# A minibinder against a non-heme iron oxygenase ferredoxin subunit

A phenylalanine on a loop was the landmark of this site, which also included two tryptophans, an aspartate on a helix and a proline-leucine-histidine loop. The target was the ferredoxin subunit of a non-heme iron oxygenase from Alphaproteobacteria.

Target sequence: MQNNEWVNFCALDDIPEEGMHHIEMGEKWIVVYRLDDAVYATDNICPHAFALLSDGWLEDGVIECPLHGALFDVKNGAVLRGPADCAIRTYPVKIEQGRVFVDMAVQSA

The 73-residue binder met the target through its helices 1 and 2.

Starting binder: SKAEEYAREIRNYQLIFRMSFEGYADDKPLLRRYFLHTRAKFQRKRKAAKTKLAREMYAALIKLAEKYIKLAN

Backbone model:
């Protein structure tokens, strides 16, 4: 049985169009991406390097890490270009009444 | 509060920059490019900031980036 833990992350208007917004929540560092009418969420620390993805470049649903230039698909976390060799974690998102919620539930590995 | 939020942001970047620097100390040109990039982003954010408190946070972040640019020289 999967439990959800929806957290009120930010206002939709806090996220620029084609932009990002990040929040540190305890030990979790999360970034959300706004692409047209959709919002996606991933870990904010690049899995290859100690750098924030929110400091990188977002273009057409692809985030580039600002340190080594690894590319990830923000929708599903897949590595599109190394040197990273593992996907970034994604989180479910929903938008209700102008607020962005992120599901912080723990998932089995 | 906004003040606590901004102080936490500064501490987060202090940690990230230290980890980046220690992790890639043998590639100073890479580090320098990274820290120059983040300084430029903070400078743009400072110019766009709507409140004095936000501008002060970005000023502190700019100084932090400048410290690491010097260390990566």
């Amino acid at each position: 049985m999967q439990n959800n833990e929806w957290v009120n992350f930010c206002a939709l208007d806090d996220i620029p169009e084609e932009g990002m917004h990040h929040i540190e929540m305890g030990e979790k560092w999360i970034v959300v991406y706004r692409l047209d009418d959709a919002v996606y969420a991933t870990d904010n620390i690049c899995p290859h390097a100690f750098a924030l993805l929110s400091d990188g470049w977002l273009e057409d649903g692809v985030i580039e890490c600002p340190l080594h230039g690894a590319l990830f698909d923000v929708k599903n976390g897949a590595v599109l270009r190394g040197p990273a060799d593992c996907a970034i974690r994604t989180y479910p998102v929903k938008i209700e009444q102008g607020r962005v919620f992120v599901d912080m539930a723990v998932q089995s590995a | 509060s906004k003040a606590e939020e901004y102080a936490r942001e500064i501490r987060n970047y202090q940690l990230i920059f230290r980890m980046s620097f220690e992790g890639y100390a043998d590639d100073k040109p890479l580090l320098r490019r990274y820290f120059l990039h983040t300084r430029a982003k903070f400078q743009r954010k400072r110019k766009a900031a709507k409140t004095k408190l936000a501008r002060e946070m970005y000023a502190a972040l700019i100084k932090l980036a400048e410290k690491y640019i010097k260390l990566a020289n």

All structures and binding outcomes here came from computational prediction, not measurement. Each round mutated the parent sequence, meaning the best binder up to that point.

Round 1. H37Q/Q43E changed two helix 2 residues: His37 lay against target Trp57 and hydrogen-bonded to the Asp55 backbone, while Gln43 had no steady contact. The variant ranked about level with the parent and was not kept. Gln37 still touched Trp57 and bonded to the target's Pro66 backbone instead, perhaps an even trade, although binder Thr38 left Asp55.

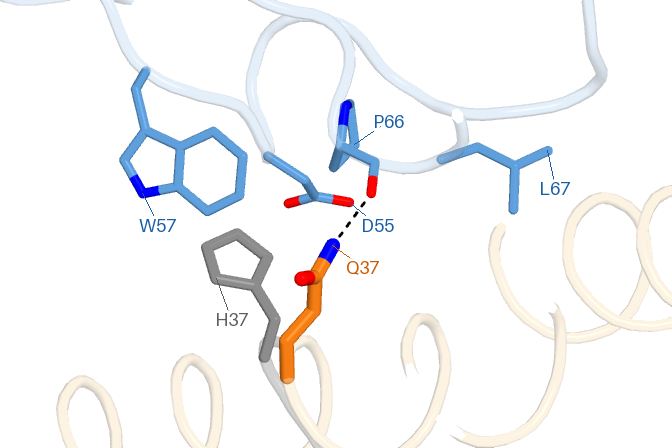
H37Q, with the old side chain gray, the new one orange, and target Asp55, Trp57, Pro66 and Leu67 blue. In every panel, a dashed line is a polar contact in that particular model; some don't hold up in repeat predictions, and the text doesn't count them.

Round 2. D26G/H37Y replaced Asp26, a loop residue without steady target contact, and His37, the partner of target Asp55 and Trp57. The modelled interface deteriorated. Tyr37 kept the backbone bond but rested on Asp55 and Pro66 rather than Trp57, and binder Thr38 lost its contact. Either that shift or a looser glycine loop could have been responsible.

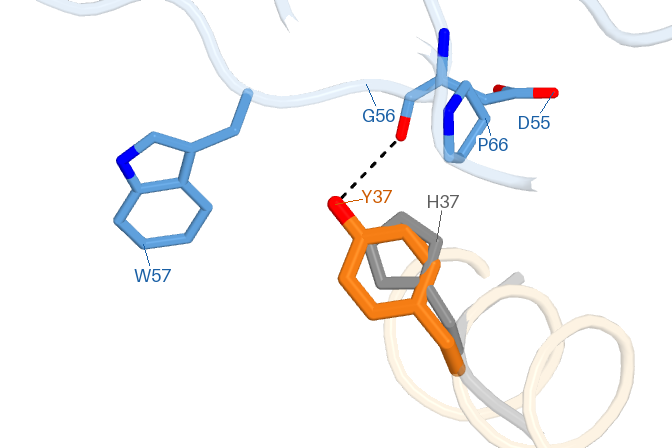
H37Y beside target Asp55, Trp57 and Pro66.

Round 3. L30K/K41A altered Leu30, which touched target Leu67 and His68, and Lys41, which formed a salt bridge with target Asp55 and bonded to the Ser54 backbone. The pair was predicted to destabilize the complex severely. No reliable pose emerged, plausibly because a nonpolar contact gained a charge while a charge pair disappeared.

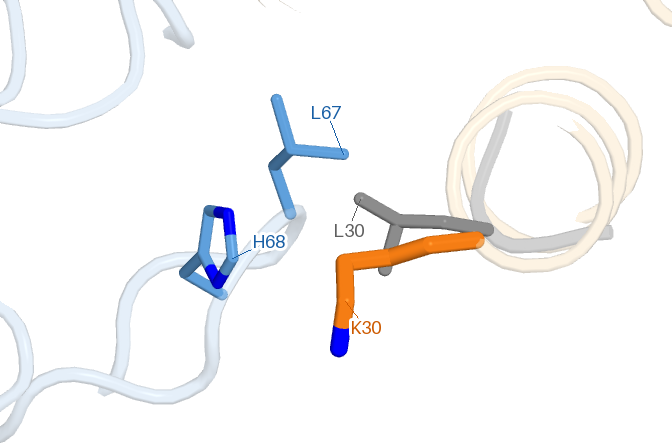
L30K with target Leu67 and His68.

Round 4. L15A/Y24M removed Leu15 from target Trp29, and Tyr24 from target Ala49, Leu67, His68 and a hydrogen bond to the His48 backbone. This ranked worse. Ala15 made no lasting contact and Met24 reached only His68, suggesting that helix 1 covered too little surface.

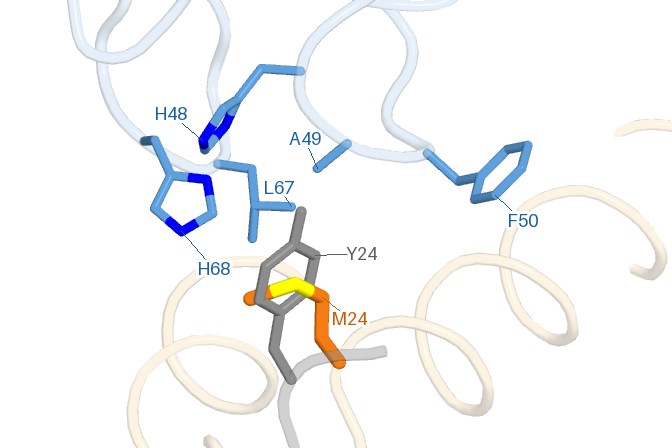
Y24M among target His48, Ala49, Leu67 and His68.

Round 5. H37Y/T38V changed neighbours that both touched target Asp55, with His37 also on Trp57. The variant came out far behind in the prediction. Tyr37 retained the backbone bond and met target Trp57 and Pro66, whereas Val38 had no steady partner. Valine's modest helix propensity and lack of a hydroxyl may have mattered, but the contacts did not explain so large a drop.

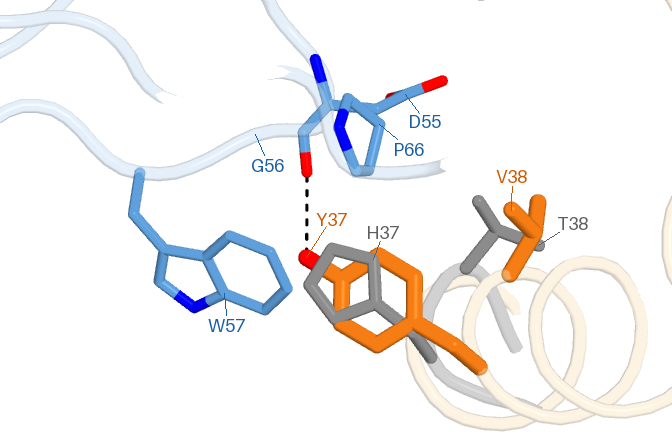
H37Y/T38V near target Asp55, Trp57 and Pro66.

Round 6. E9Q/Y13D replaced Glu9, hydrogen-bonded to target His22, and Tyr13, which covered target Leu52 and bonded to Asp55. It ranked far worse, and the binder could not be placed with confidence. Asp13 probably brought like charges together while giving up the ring's packing, though Gln9 may have contributed.

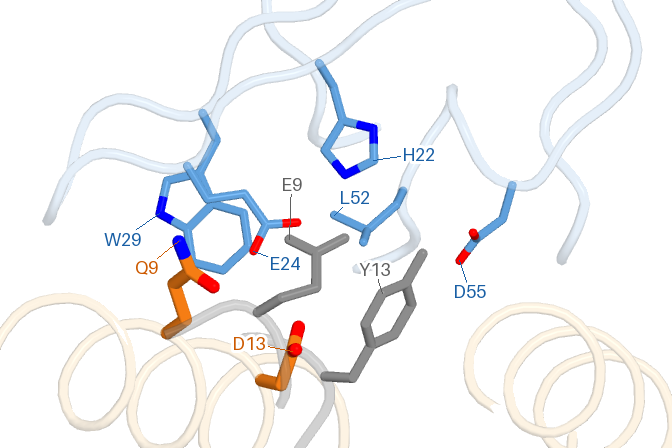
E9Q/Y13D with target His22, Leu52 and Asp55.

Round 7. L30M/Y34M put methionines where Leu30 met target Leu67 and His68, and Tyr34 met target Ala51, Pro66 and Leu67. The modelled interface deteriorated sharply, leaving the pose uncertain. Two flexible chains may have cradled this target loop less well than a branched chain and a flat ring.

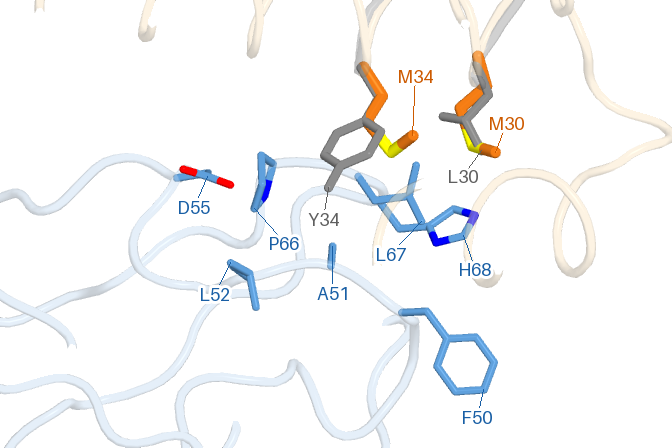
L30M/Y34M overlaid on the parent's pose, by target Ala51, Pro66, Leu67 and His68.

Round 8. Y13R/I16L exchanged Tyr13, on target Leu52 and Asp55, and Ile16, on target Trp29, Ile45 and Leu52. The prediction put it behind the parent. Arg13 formed a salt bridge with Asp55 but left Leu52, and Leu16 touched only target Phe50 and Leu52. The new charge pair apparently did not repay the lost packing.

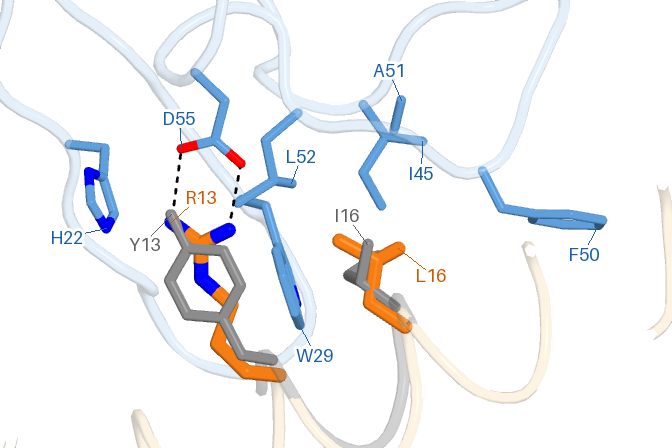
Y13R/I16L facing target Trp29, Ile45, Phe50, Leu52 and Asp55.

Round 9. N12M/K45N changed Asn12, which bonded to target Glu24 and touched Trp29, and binder Lys45, which had no steady partner. It ranked better and became the parent sequence. Met12 spanned target Trp29 and Leu52, while Asn45 stayed out of contact. Binder Arg8 lost its salt bridge to Glu24, and binder Ser20 traded a backbone bond to target Phe50 for packing. Wider nonpolar coverage likely outweighed those losses, although neither mutation was tested alone.

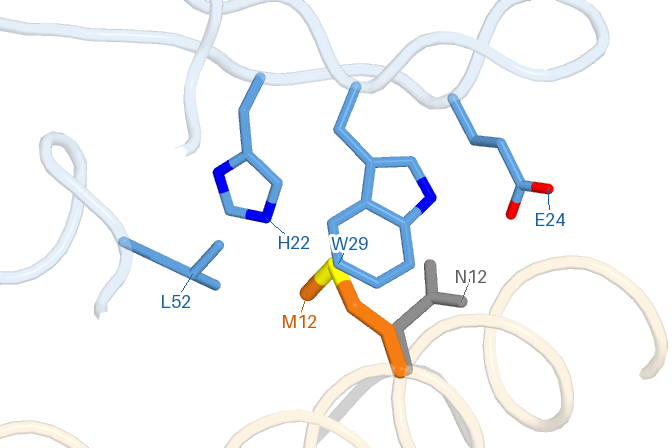
N12M beside target Glu24, Trp29 and Leu52.

Round 10. G23H/Y24N replaced Gly23, which had no steady contact, and Tyr24, then resting on target Ala49, Leu67 and His68. The pair was predicted to stabilize the complex and was carried forward. His23 reached target Phe50, Asn24 hydrogen-bonded to His68, and binder Ser20 switched back from packing to its backbone bond. Together these seemingly more than replaced the tyrosine.

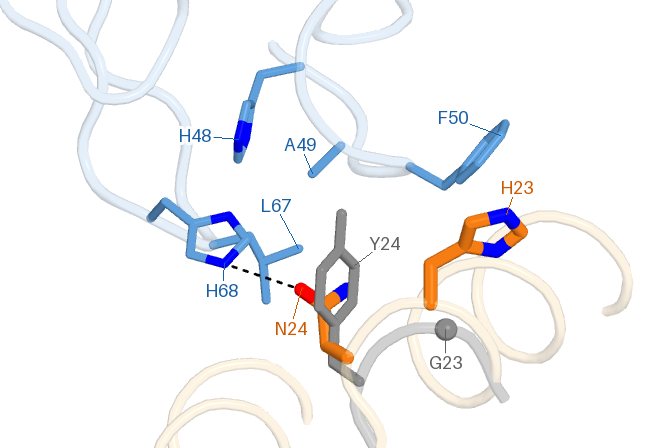
G23H/Y24N with target Ala49, Phe50, Leu67 and His68.

Round 11. I16M/M19Q altered Ile16, on target Trp29, Ile45 and Leu52, and Met19, on target Phe50. The result ranked worse. Yet Met16 added target Phe50 and Ala51, Gln19 stayed on Phe50, and binder Arg8 regained its salt bridge. The contacts left the decline unexplained, though a polar amide may have suited the phenyl ring poorly.

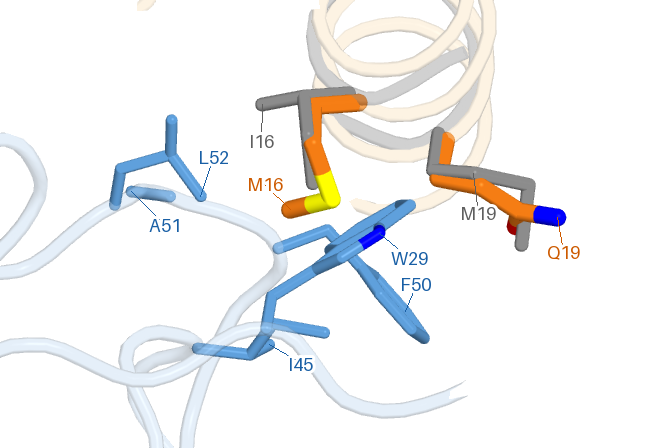
I16M/M19Q against target Trp29, Ile45, Phe50 and Leu52.

Round 12. Y13L/K41H changed two partners of target Asp55, the hydrogen-bonding Tyr13 and the salt-bridging Lys41. This came out far behind, with no dependable pose predicted. Leucine lacks a hydroxyl, and histidine is shorter than lysine and mostly neutral, so the carboxylate was probably left unsatisfied.

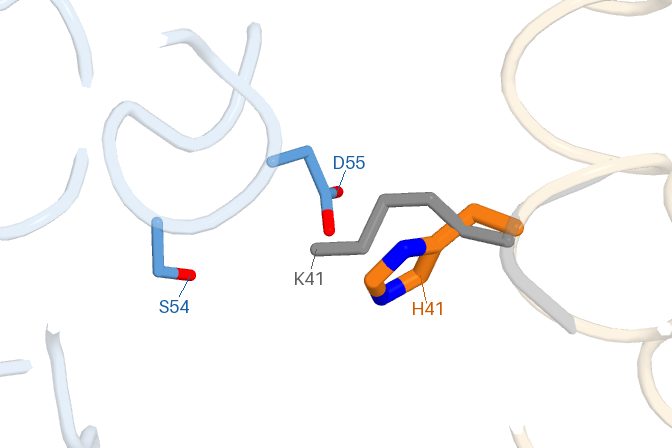
K41H overlaid on the parent's pose, by target Ser54 and Asp55.

Round 13. M12Y/L30I replaced Met12, on target Trp29 and Leu52, and Leu30, on target Leu67 and His68. The modelled interface deteriorated. Ile30 kept both partners, binder Ser20 gained packing on target Phe50, and binder Tyr34 bonded to the Leu52 backbone, but Tyr12 touched only Trp29. Its rigid ring perhaps fitted less well than methionine.

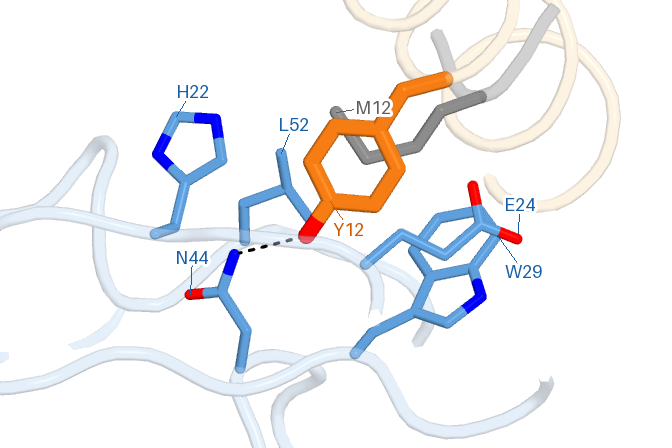
M12Y near target Glu24, Trp29 and Leu52.

Round 14. Y13F/H37R changed two residues hydrogen-bonded to target Asp55, His37 by way of the target's backbone. The variant was predicted to destabilize the complex greatly. Phe13 kept the tyrosine's packing and Arg37 stayed on target Trp57, but both bonds vanished and binder Lys41 no longer packed against Asp55. Shape alone was apparently insufficient around this aspartate.

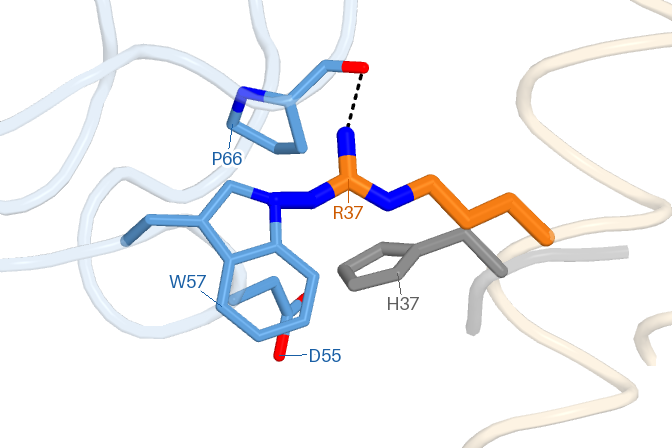
H37R with target Asp55, Trp57 and Pro66.

Round 15. H23A/R33A shortened His23, which lay on target Phe50, and Arg33, which had no steady contact at that stage. It ranked worse. Ala23 still touched Phe50, and Ala33 had no partner. A methyl group presumably covered less of the ring, though losing the arginine may also have counted.

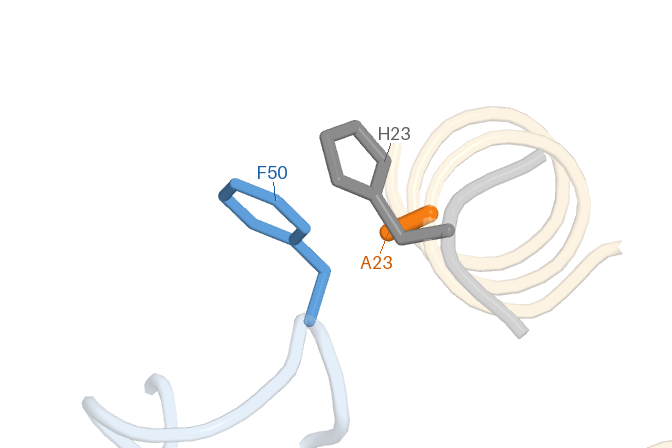
H23A beside target Phe50.

Round 16. Y13H/N24V replaced Tyr13, on target Leu52 and Asp55, and Asn24, bonded to target His68. The parent stayed ahead in the prediction. His13 kept Leu52 and the hydrogen bond but stopped packing against Asp55, while Val24 only grazed His68. Binder Ile16 gained target Ala51, and binder Ser20 lost its backbone bond. Thinner contact at either mutated position was a plausible cause.

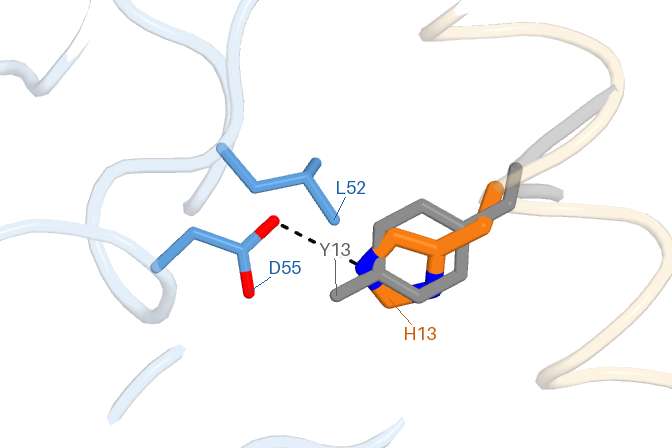
Y13H with target Leu52 and Asp55.

Round 17. M19L/T38L put leucines in place of Met19, on target Phe50, and Thr38, on target Asp55. The modelled interface improved, and both mutations were kept. Each leucine retained its predecessor's partner and binder Ser20 lost its backbone bond, so the contacts offered no clear explanation. A snugger fit or leucine's preference for helices may have helped.

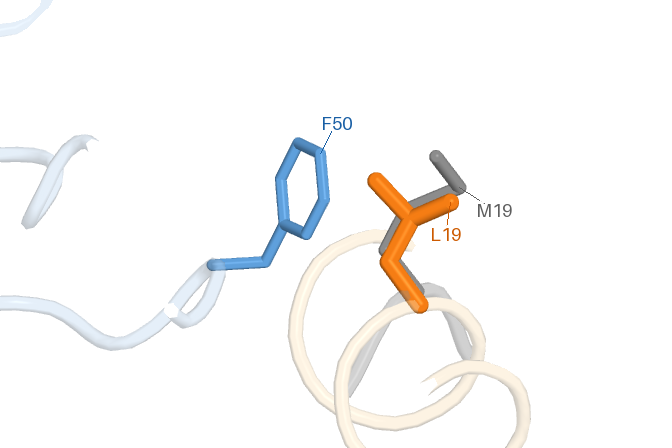
M19L against target Phe50.

The best design came from round 17 and carried N12M/M19L/G23H/Y24N/T38L/K45N. It ranked far better than the start, with a confidently predicted interface.

Final binder: SKAEEYAREIRMYQLIFRLSFEHNADDKPLLRRYFLHLRAKFQRNRKAAKTKLAREMYAALIKLAEKYIKLAN

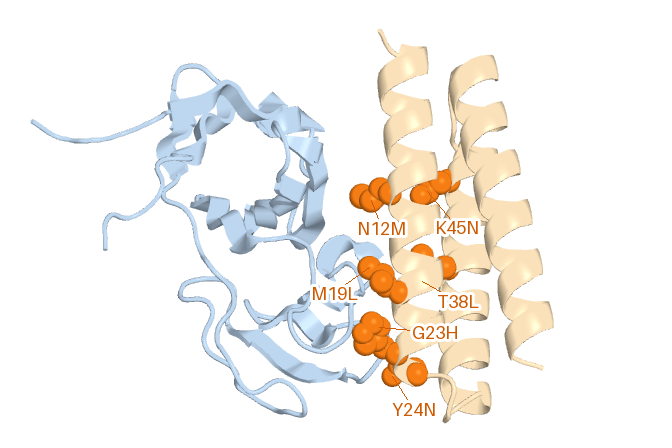
The final complex, with the target pale blue, the binder pale orange and side chains changed from the start as orange spheres.

Around target Asp55, the predictions favored polar partners on the binder: a hydroxyl-bearing ring at Tyr13, a positive charge at Lys41, and a residue at 37 that, like histidine or glutamine, bonded to the target backbone while touching Trp57. Binder Leu38 packed alongside. Across target Trp29, Phe50 and Leu52, they favored the binder's aliphatic Met12, Ile16 and Leu19, with the ring of His23 on Phe50. The target's Pro66 to His68 loop was best served by binder Leu30 and Tyr34 for packing and Asn24 for a hydrogen bond. Binder Arg8 and Glu9 supplied polar links to target Glu24 and His22.

The predictions most strongly disfavored variants that stripped Asp55 of polar partners, put methionine at both binder positions 30 and 34, or combined Tyr37 with Val38. Every variant lacking Tyr13 ranked lower. Because mutations always came in pairs, these preferences for single positions remained inferences.